Q: Greasy patches on a helical protein surface, with charged and polar residues around them, pose a double problem: a binder has to cover the grease without crowding it, and place its own charges where they meet opposite ones. The target here is a DNA-binding transcriptional regulator of the ArsR family, from Gammaproteobacteria. What does the starting design, a 68-residue minibinder, bring to that site?
Target sequence: MKRQTAINAFAALAHDVRLGIFQRLVEAGPAGMAAGRIADKLAISPSSLTFHIAHLERAGLVHSRREGRSIIYSADFGAMGSLVDFLTDKCCGGQPEVCRDLGRKQHKAS
Starting binder sequence: DDDDEIEISEKEFRIIIRKAIKVARKYRRRMKKGKPSGRDIIRFQLATIKAAAEAVREIRRAKKAADQ

A: It brings a loop and two helices. In the loop, the binder's D3 forms a salt bridge with the target's R18. Helix 1 lays F13 on the target's R3, I7 and F86, and helix 2 sets L46 against F22, Q23 and V26, and A52 against F10 and L87. Structures and effects alike are computed, not measured: each effect comes from comparing how a structure prediction model rates the interfaces. Substitutions stay in the template only when the set is predicted to bind better; otherwise all of them are dropped.

Q: The first step is I8W, in the loop, with E10L, at the start of helix 1. What happens?

A: The pair is predicted to bind far worse, so the template stands. W8 still rests on the target's I7, as I8 does, and E10 makes only slight contact with R3, which L10 gives up. The larger change is elsewhere: the pose shifts, D3 loses its salt bridge with R18, and the binder's R60 ends up near that same R18. Two positive charges side by side probably contribute to the penalty.

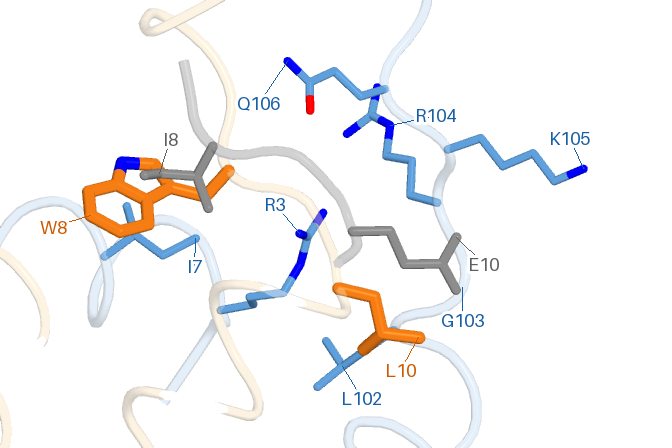
Close-up of I8W and E10L, with old side chains in gray, new ones in orange and the target's residues, including R3 and I7, in blue. Only one of the repeated predictions is pictured each time, with dashes for its possible hydrogen bonds; the text counts only contacts that most of the models share.

Q: Next, I8W comes with two changes in helix 2, I42V and A52L. How does the trio do?

A: The predicted effect is strongly negative, and the model settles on no reliable pose, so the new contacts can't be read. In the template, I8 meets the target's I7, I42 meets F77, and A52 meets F10 and L87. Leucine is bigger than alanine and may crowd that last spot, but the three substitutions are not separated.

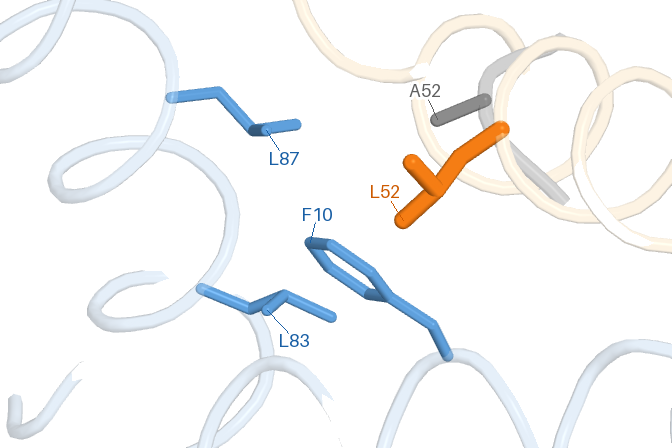
Close-up of A52L, with the target's F10, L83 and L87.

Q: What about two new tyrosines, R14Y in helix 1 and E54Y in helix 2?

A: Binding is predicted to stay about the same, and neither is kept. Position 14 has no steady partner on the target before or after. Y54 does gain one, the target's L19, where E54 has none. That single added contact is perhaps too small to matter.

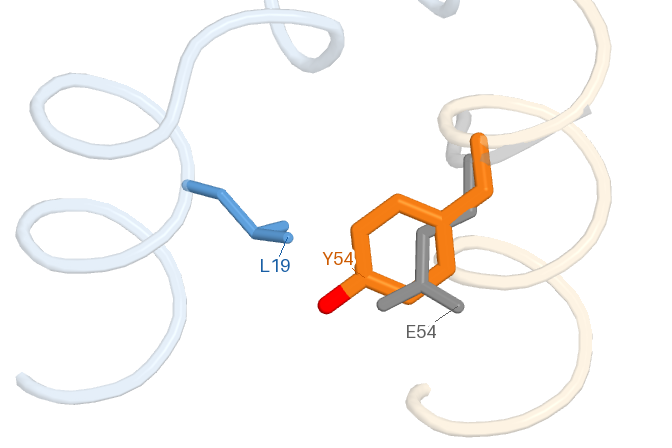
Close-up of E54Y, with the target's L19.

Q: Now I8V in the loop, with Q45K and I49V in helix 2?

A: This step is predicted to boost binding, so V8, K45 and V49 all enter the template. V8 keeps the target's I7, and K45 keeps M80 and V84. V49 holds on to L83, gives up M80 and V84, and picks up F10. The salt bridge between D3 and the target's R18 disappears. The contacts don't explain the gain, and no one substitution can claim it.

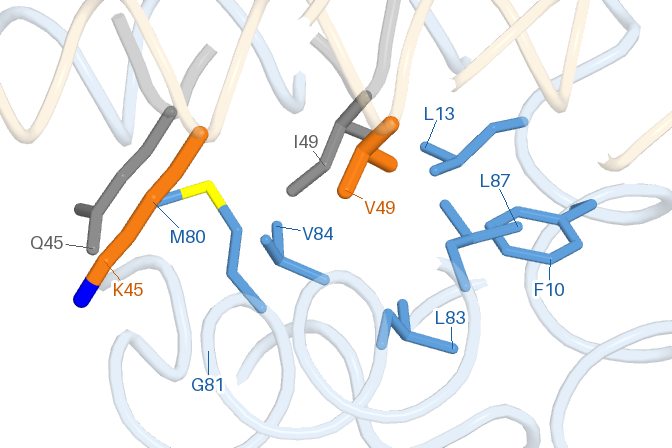
Close-up of I49V and Q45K, with target residues including F10, M80, L83 and V84.

Q: On that new template, what do D2E, in the loop, and I41F, in helix 2, do?

A: Almost nothing, by prediction, and they are dropped. D2 touches the target's H15, and E2 does not. Position 41 has no steady contact with either side chain. The charge at position 2 is unchanged, so the lost contact with H15 probably counts for little.

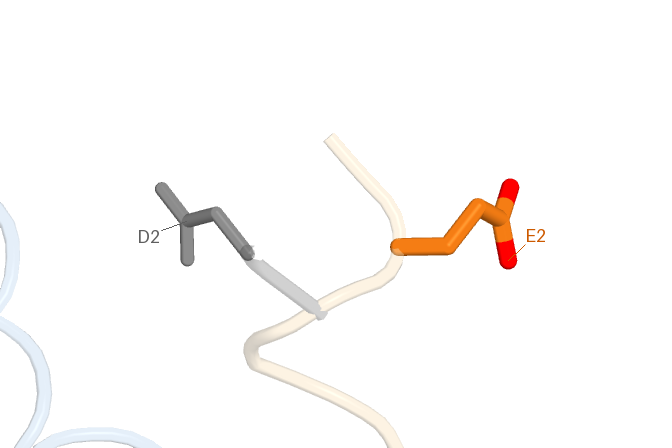
Close-up of D2E, the old binder laid onto the new pose, with no target residue close enough to be drawn.

Q: The next step takes R25T and R28L in helix 1 together with A52R in helix 2. Does the template change?

A: No; the trio is predicted to diminish binding strongly, again without a trustworthy pose. In the template, R25 lies on the target's L102, R28 comes only loosely near R100, and A52 sits against F10 and L87. A long, charged arginine is a poor match for those two greasy residues, which may be the main trouble, though the step can't prove it.

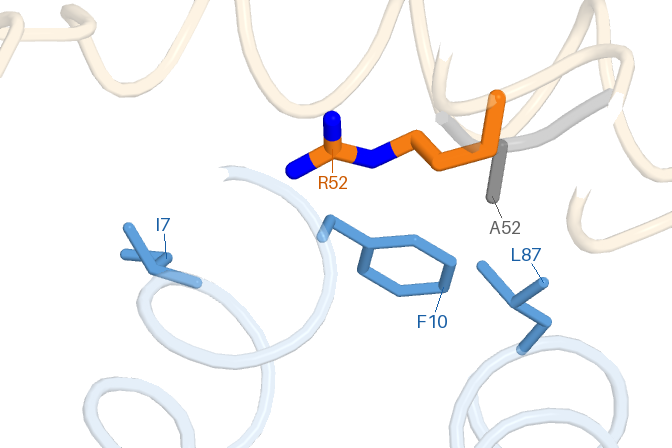
Close-up of A52R, with the target's I7, F10 and L87.

Q: Then D2V in the loop, R25Y in helix 1 and F44M in helix 2?

A: The prediction barely moves, and the template stays. Yet all three positions lose their partners on the target: H15 for position 2, L102 for position 25 and V84 for position 44. A52 also lets go of L87. The contacts don't show why so many losses cost so little.

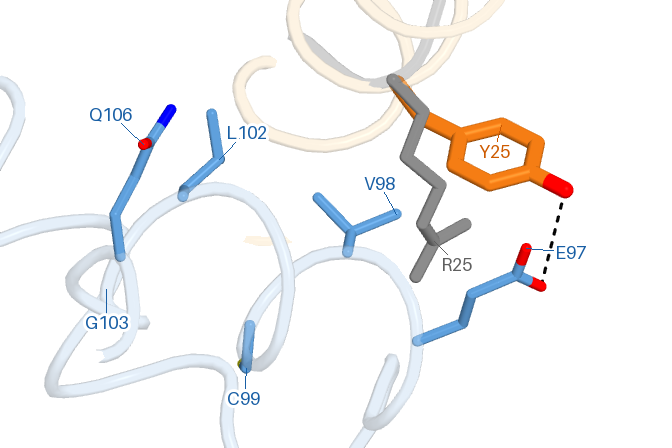
Close-up of R25Y, with target residues including V98, L102 and Q106.

Q: How about removing charge, with D3N in the loop and R57A in helix 2?

A: There is no real predicted change, and both are dropped. D3 only grazes the target's H55 in this template, and N3 loses even that. A57 still rests on A14 but can't keep R57's salt bridge with D16. Meanwhile the binder's D4 gains a hydrogen bond to H55, which may offset some of the loss.

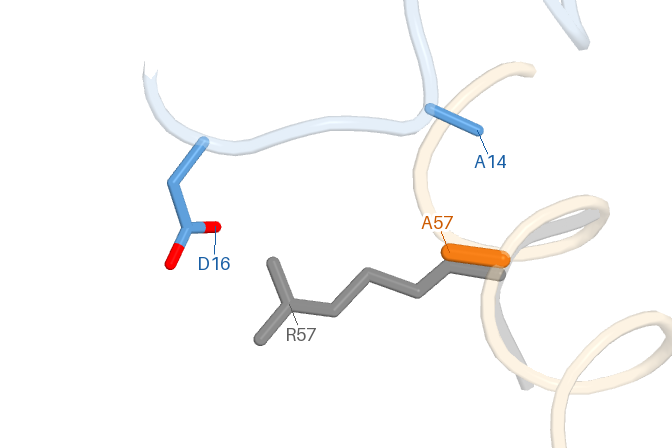
Close-up of R57A, with the target's A14 and D16.

Q: What follows from I6W, in the loop, with I17Q and R28Q, in helix 1?

A: Binding is predicted to be far worse, and the template holds. The backbone of I6 makes a hydrogen bond to the target's Q4, and W6 is left with a faint touch. Q17 keeps L87, and its side chain hydrogen-bonds to that residue's backbone, but K90 and C91 are lost. Q28 has no steady partner. R60 also loses its hydrogen bonds to the backbone of A11 and A14. Tryptophan's bulk may be what disturbs the loop, though the step doesn't isolate it.

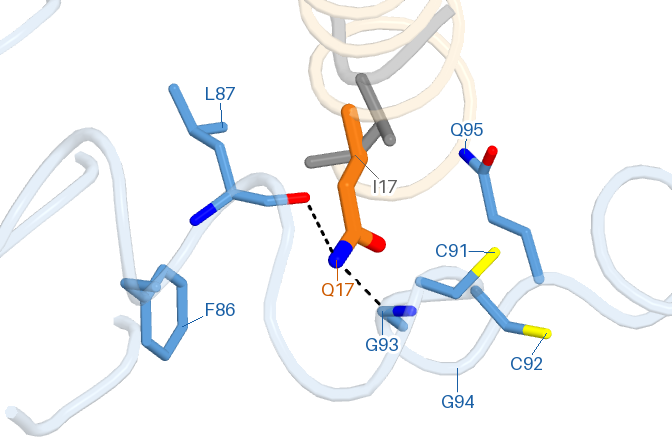
Close-up of I17Q, with target residues including F86, L87 and C91.

Q: And R25H in helix 1, with A52I and V56E in helix 2?

A: The predicted effect is strongly negative, so none is kept. H25 loses the target's L102. I52 still meets F10 and L87, while E56 keeps A14 but loses A11. The pose shifts: V8 leaves I7, and F13 and I17 both leave K90. New contacts, among them a salt bridge from D4 to R18, don't make up for it. A charged glutamate suits the small, greasy A11 poorly, which is one plausible cause among three substitutions.

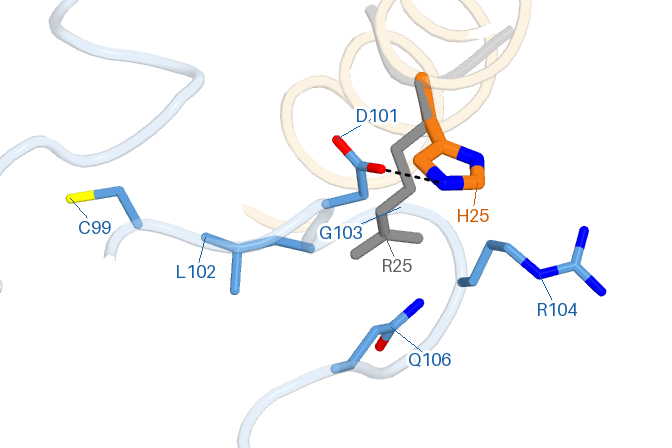
Close-up of R25H, with target residues including D101, L102 and R104.

Q: Next come F13D and I21F in helix 1, with V49F in helix 2. What is the verdict?

A: The trio is predicted to bind worse, plainly though not drastically, and is dropped. D13 gains a salt bridge with the target's R3 and still touches F86, but loses I7 and K90. F21 and F49 both reach more of the target than before, F49 adding F22, M80, V84 and L87. Even so, the pose shifts, and E10 loses its own salt bridge with R3. Replacing a greasy aromatic with a charged aspartate beside I7 and F86 is a likely cost, though not an isolated one.

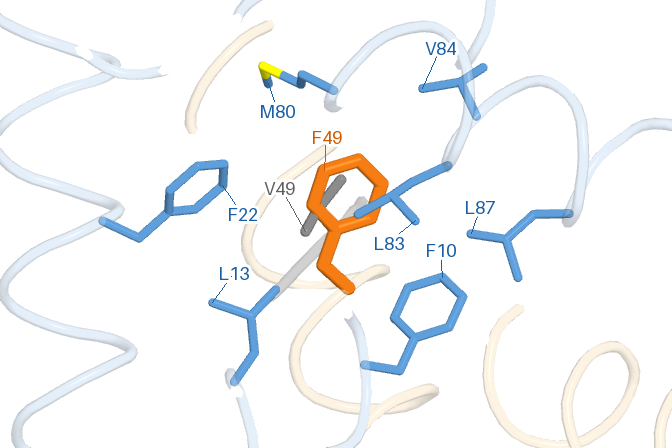
Close-up of V49F, with target residues including F10, F22, M80 and L87.

Q: What do D4G, in the loop, and A24M, in helix 1, change?

A: Very little in predicted binding, so the template remains. G4 trades a slight touch on the target's H55 for one on A11. M24, longer than alanine, reaches L87 and T88. D3 forms a salt bridge with R18 and E5 a hydrogen bond to N8, but I17 loses L87 and C91, and I21 loses T88. Gains and losses seem to cancel.

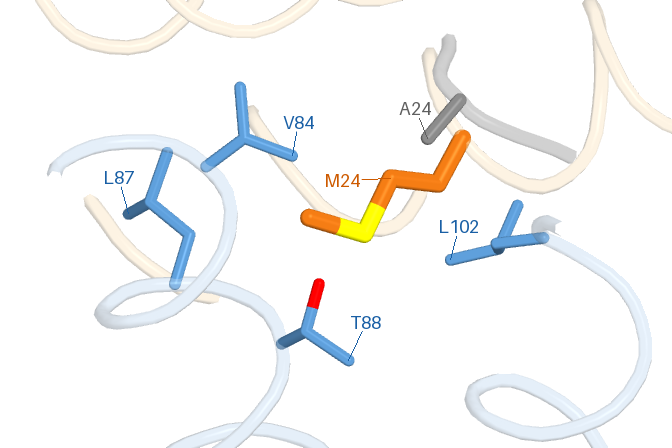
Close-up of A24M, with the target's V84, L87, T88 and L102.

Q: Consider D2A and E5N in the loop, with L46T in helix 2.

A: The predicted effect is close to nil, and the three are set aside. A2 loses the target's H15, while N5 gains a hydrogen bond to N8. L46 lies on F22, Q23 and V26; T46 loses F22 and only skims the other two and M80. Threonine is smaller and more polar, so it should cover this greasy area less well, and N5's new bond may compensate.

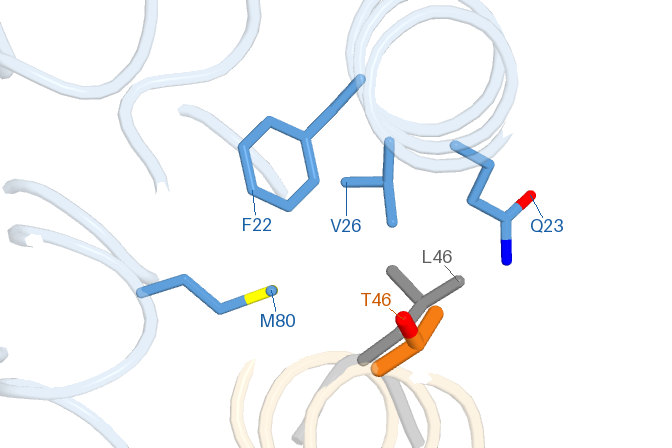
Close-up of L46T, with the target's F22, Q23, V26 and M80.

Q: Position 46 comes up again: L46F, this time with R28L in helix 1.

A: This pair is predicted to bind better, so L28 and F46 join V8, K45 and V49 in the template. F46 keeps the target's F22, Q23 and V26 and adds L19. L28 settles on L102, where R28 had only a loose approach to R100. D3 regains its salt bridge with R18, and A53 gains F10. More greasy surface covered by greasy side chains is the likely reason, but the step doesn't say which substitution matters more.

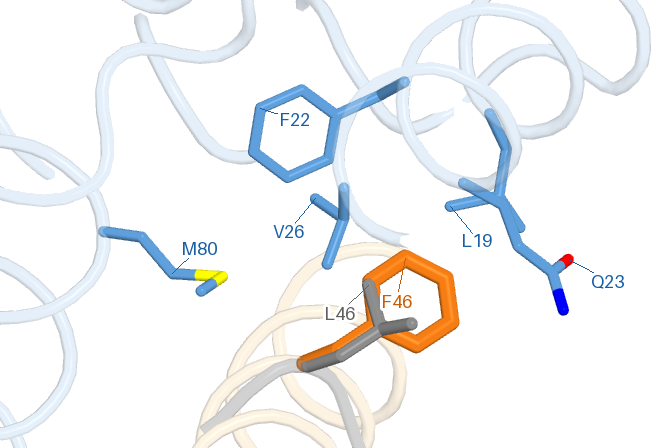
Close-up of L46F, with the target's L19, F22, Q23, V26 and M80.

Q: With that template, what do D3N, in the loop, and I17K, in helix 1, do?

A: They are predicted to leave binding about where it is, and neither is kept. N3 loses both the salt bridge with the target's R18 and the contact with H55. K17 stays on L87 but leaves K90 and C91, perhaps because two lysines repel each other. F13 loses K90 too, and I21 loses T88 and C91. Why this costs so little isn't clear from the contacts.

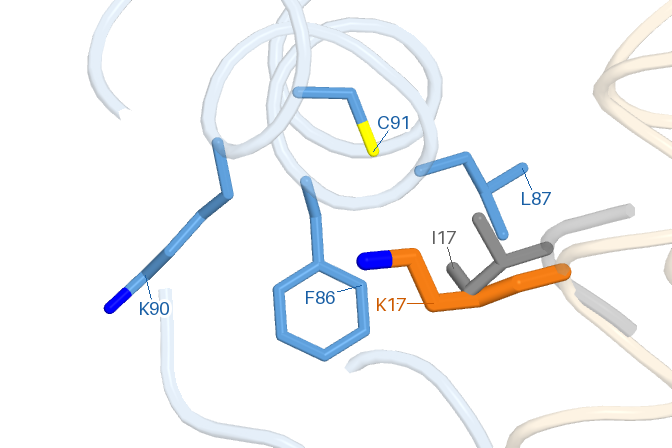
Close-up of I17K, with the target's F86, L87, K90 and C91.

Q: Suppose I17K is paired with F44M, in helix 2, instead?

A: Again the prediction hardly changes, and the template stays. K17 keeps the target's L87, loses K90 and C91, and this time forms a salt bridge with D89. M44 loses V84. The new salt bridge may pay for part of what is lost.

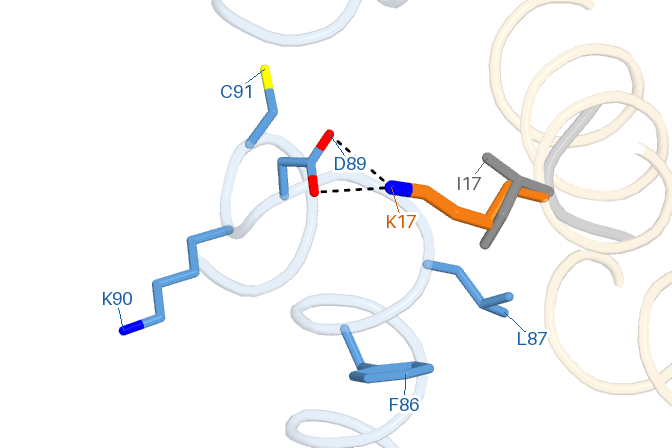
Close-up of I17K in the step with F44M, with the target's F86, L87, D89, K90 and C91.

Q: And D3N with K32A, in helix 1?

A: No meaningful change is predicted, so both are dropped. N3 has no charge to pair with the target's R18, and it loses H55 as well. Position 32 has no steady partner either way. The salt bridge from D3 therefore seems to add little to the prediction.

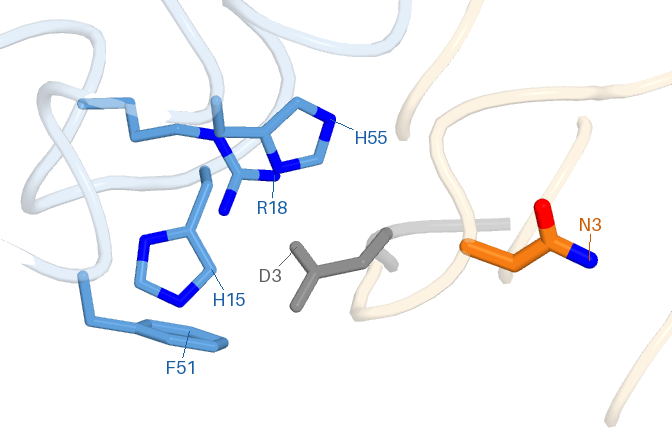
Close-up of D3N, with the target's H15, R18, F51 and H55.

Q: What about I41F and K64R, both in helix 2?

A: Predicted binding is essentially unchanged, and the template is kept. F41 now finds the target's H107, where I41 touches nothing steadily. K64R keeps the positive charge, and position 64 has no steady contact before or after. One extra contact at position 41 appears to be worth little.

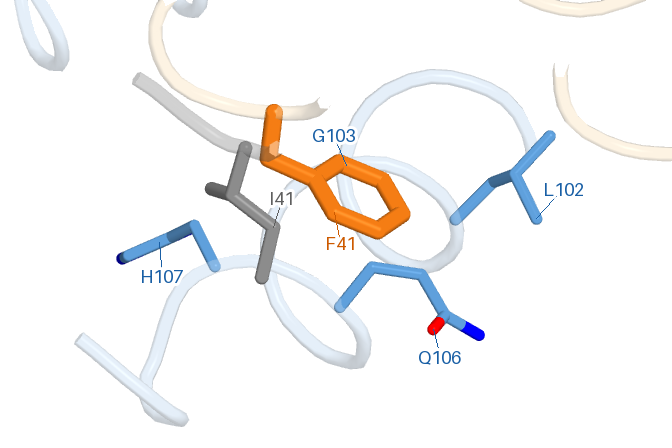
Close-up of I41F, with the target's L102, G103, Q106 and H107.

Q: Which design stands at the end?

A: The one carrying I8V, R28L, Q45K, L46F and I49V, which is predicted to bind better than the start.
Final binder sequence: DDDDEIEVSEKEFRIIIRKAIKVARKYLRRMKKGKPSGRDIIRFKFATVKAAAEAVREIRRAKKAADQ

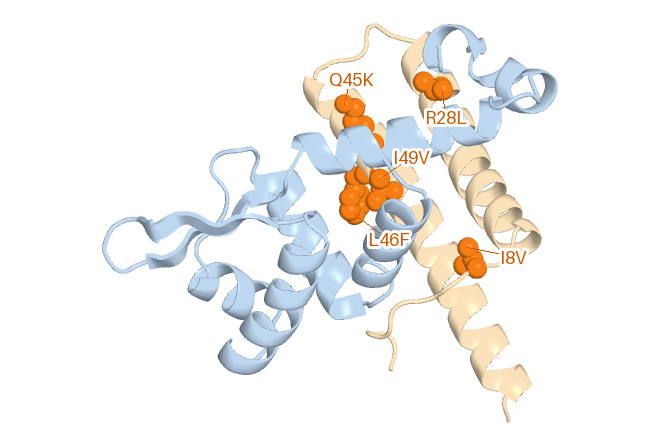
The whole final complex, with the target in pale blue, the binder in pale orange and the side chains that differ from the start as orange spheres.

Q: So what does this target want from a binder?

A: The predictions favor a greasy core with carefully limited bulk. Position 52, against the target's F10 and L87, is best left as alanine: leucine, isoleucine and arginine each appear in a strongly worse set, though always in company. Position 46 favors a large greasy side chain over F22 and V26; phenylalanine is in an improved pair, while threonine's set is neutral. Valine at 8 and 49 belongs to an improved set, whereas tryptophan at 8 and phenylalanine at 49 appear only in worse ones. Phenylalanine at 13 looks worth keeping near I7 and F86, as does valine at 56 near A11, since an acidic residue at either appears in a losing set. Leucine at 28, facing L102, shares in a gain, but it also appears in the failed set with A52R.

Charge matters less than it might seem. Losing the salt bridge from D3 to R18, or the one from R57 to D16, leaves the prediction about level. Position 17 tolerates lysine in two pairs, while glutamine there appears in a strongly worse set. Positions 2, 41 and 44 also accept change. What the predictions advise against is bulk at 52 and 8, and acid at 13 and 56, with the caution that none of these substitutions is tested alone.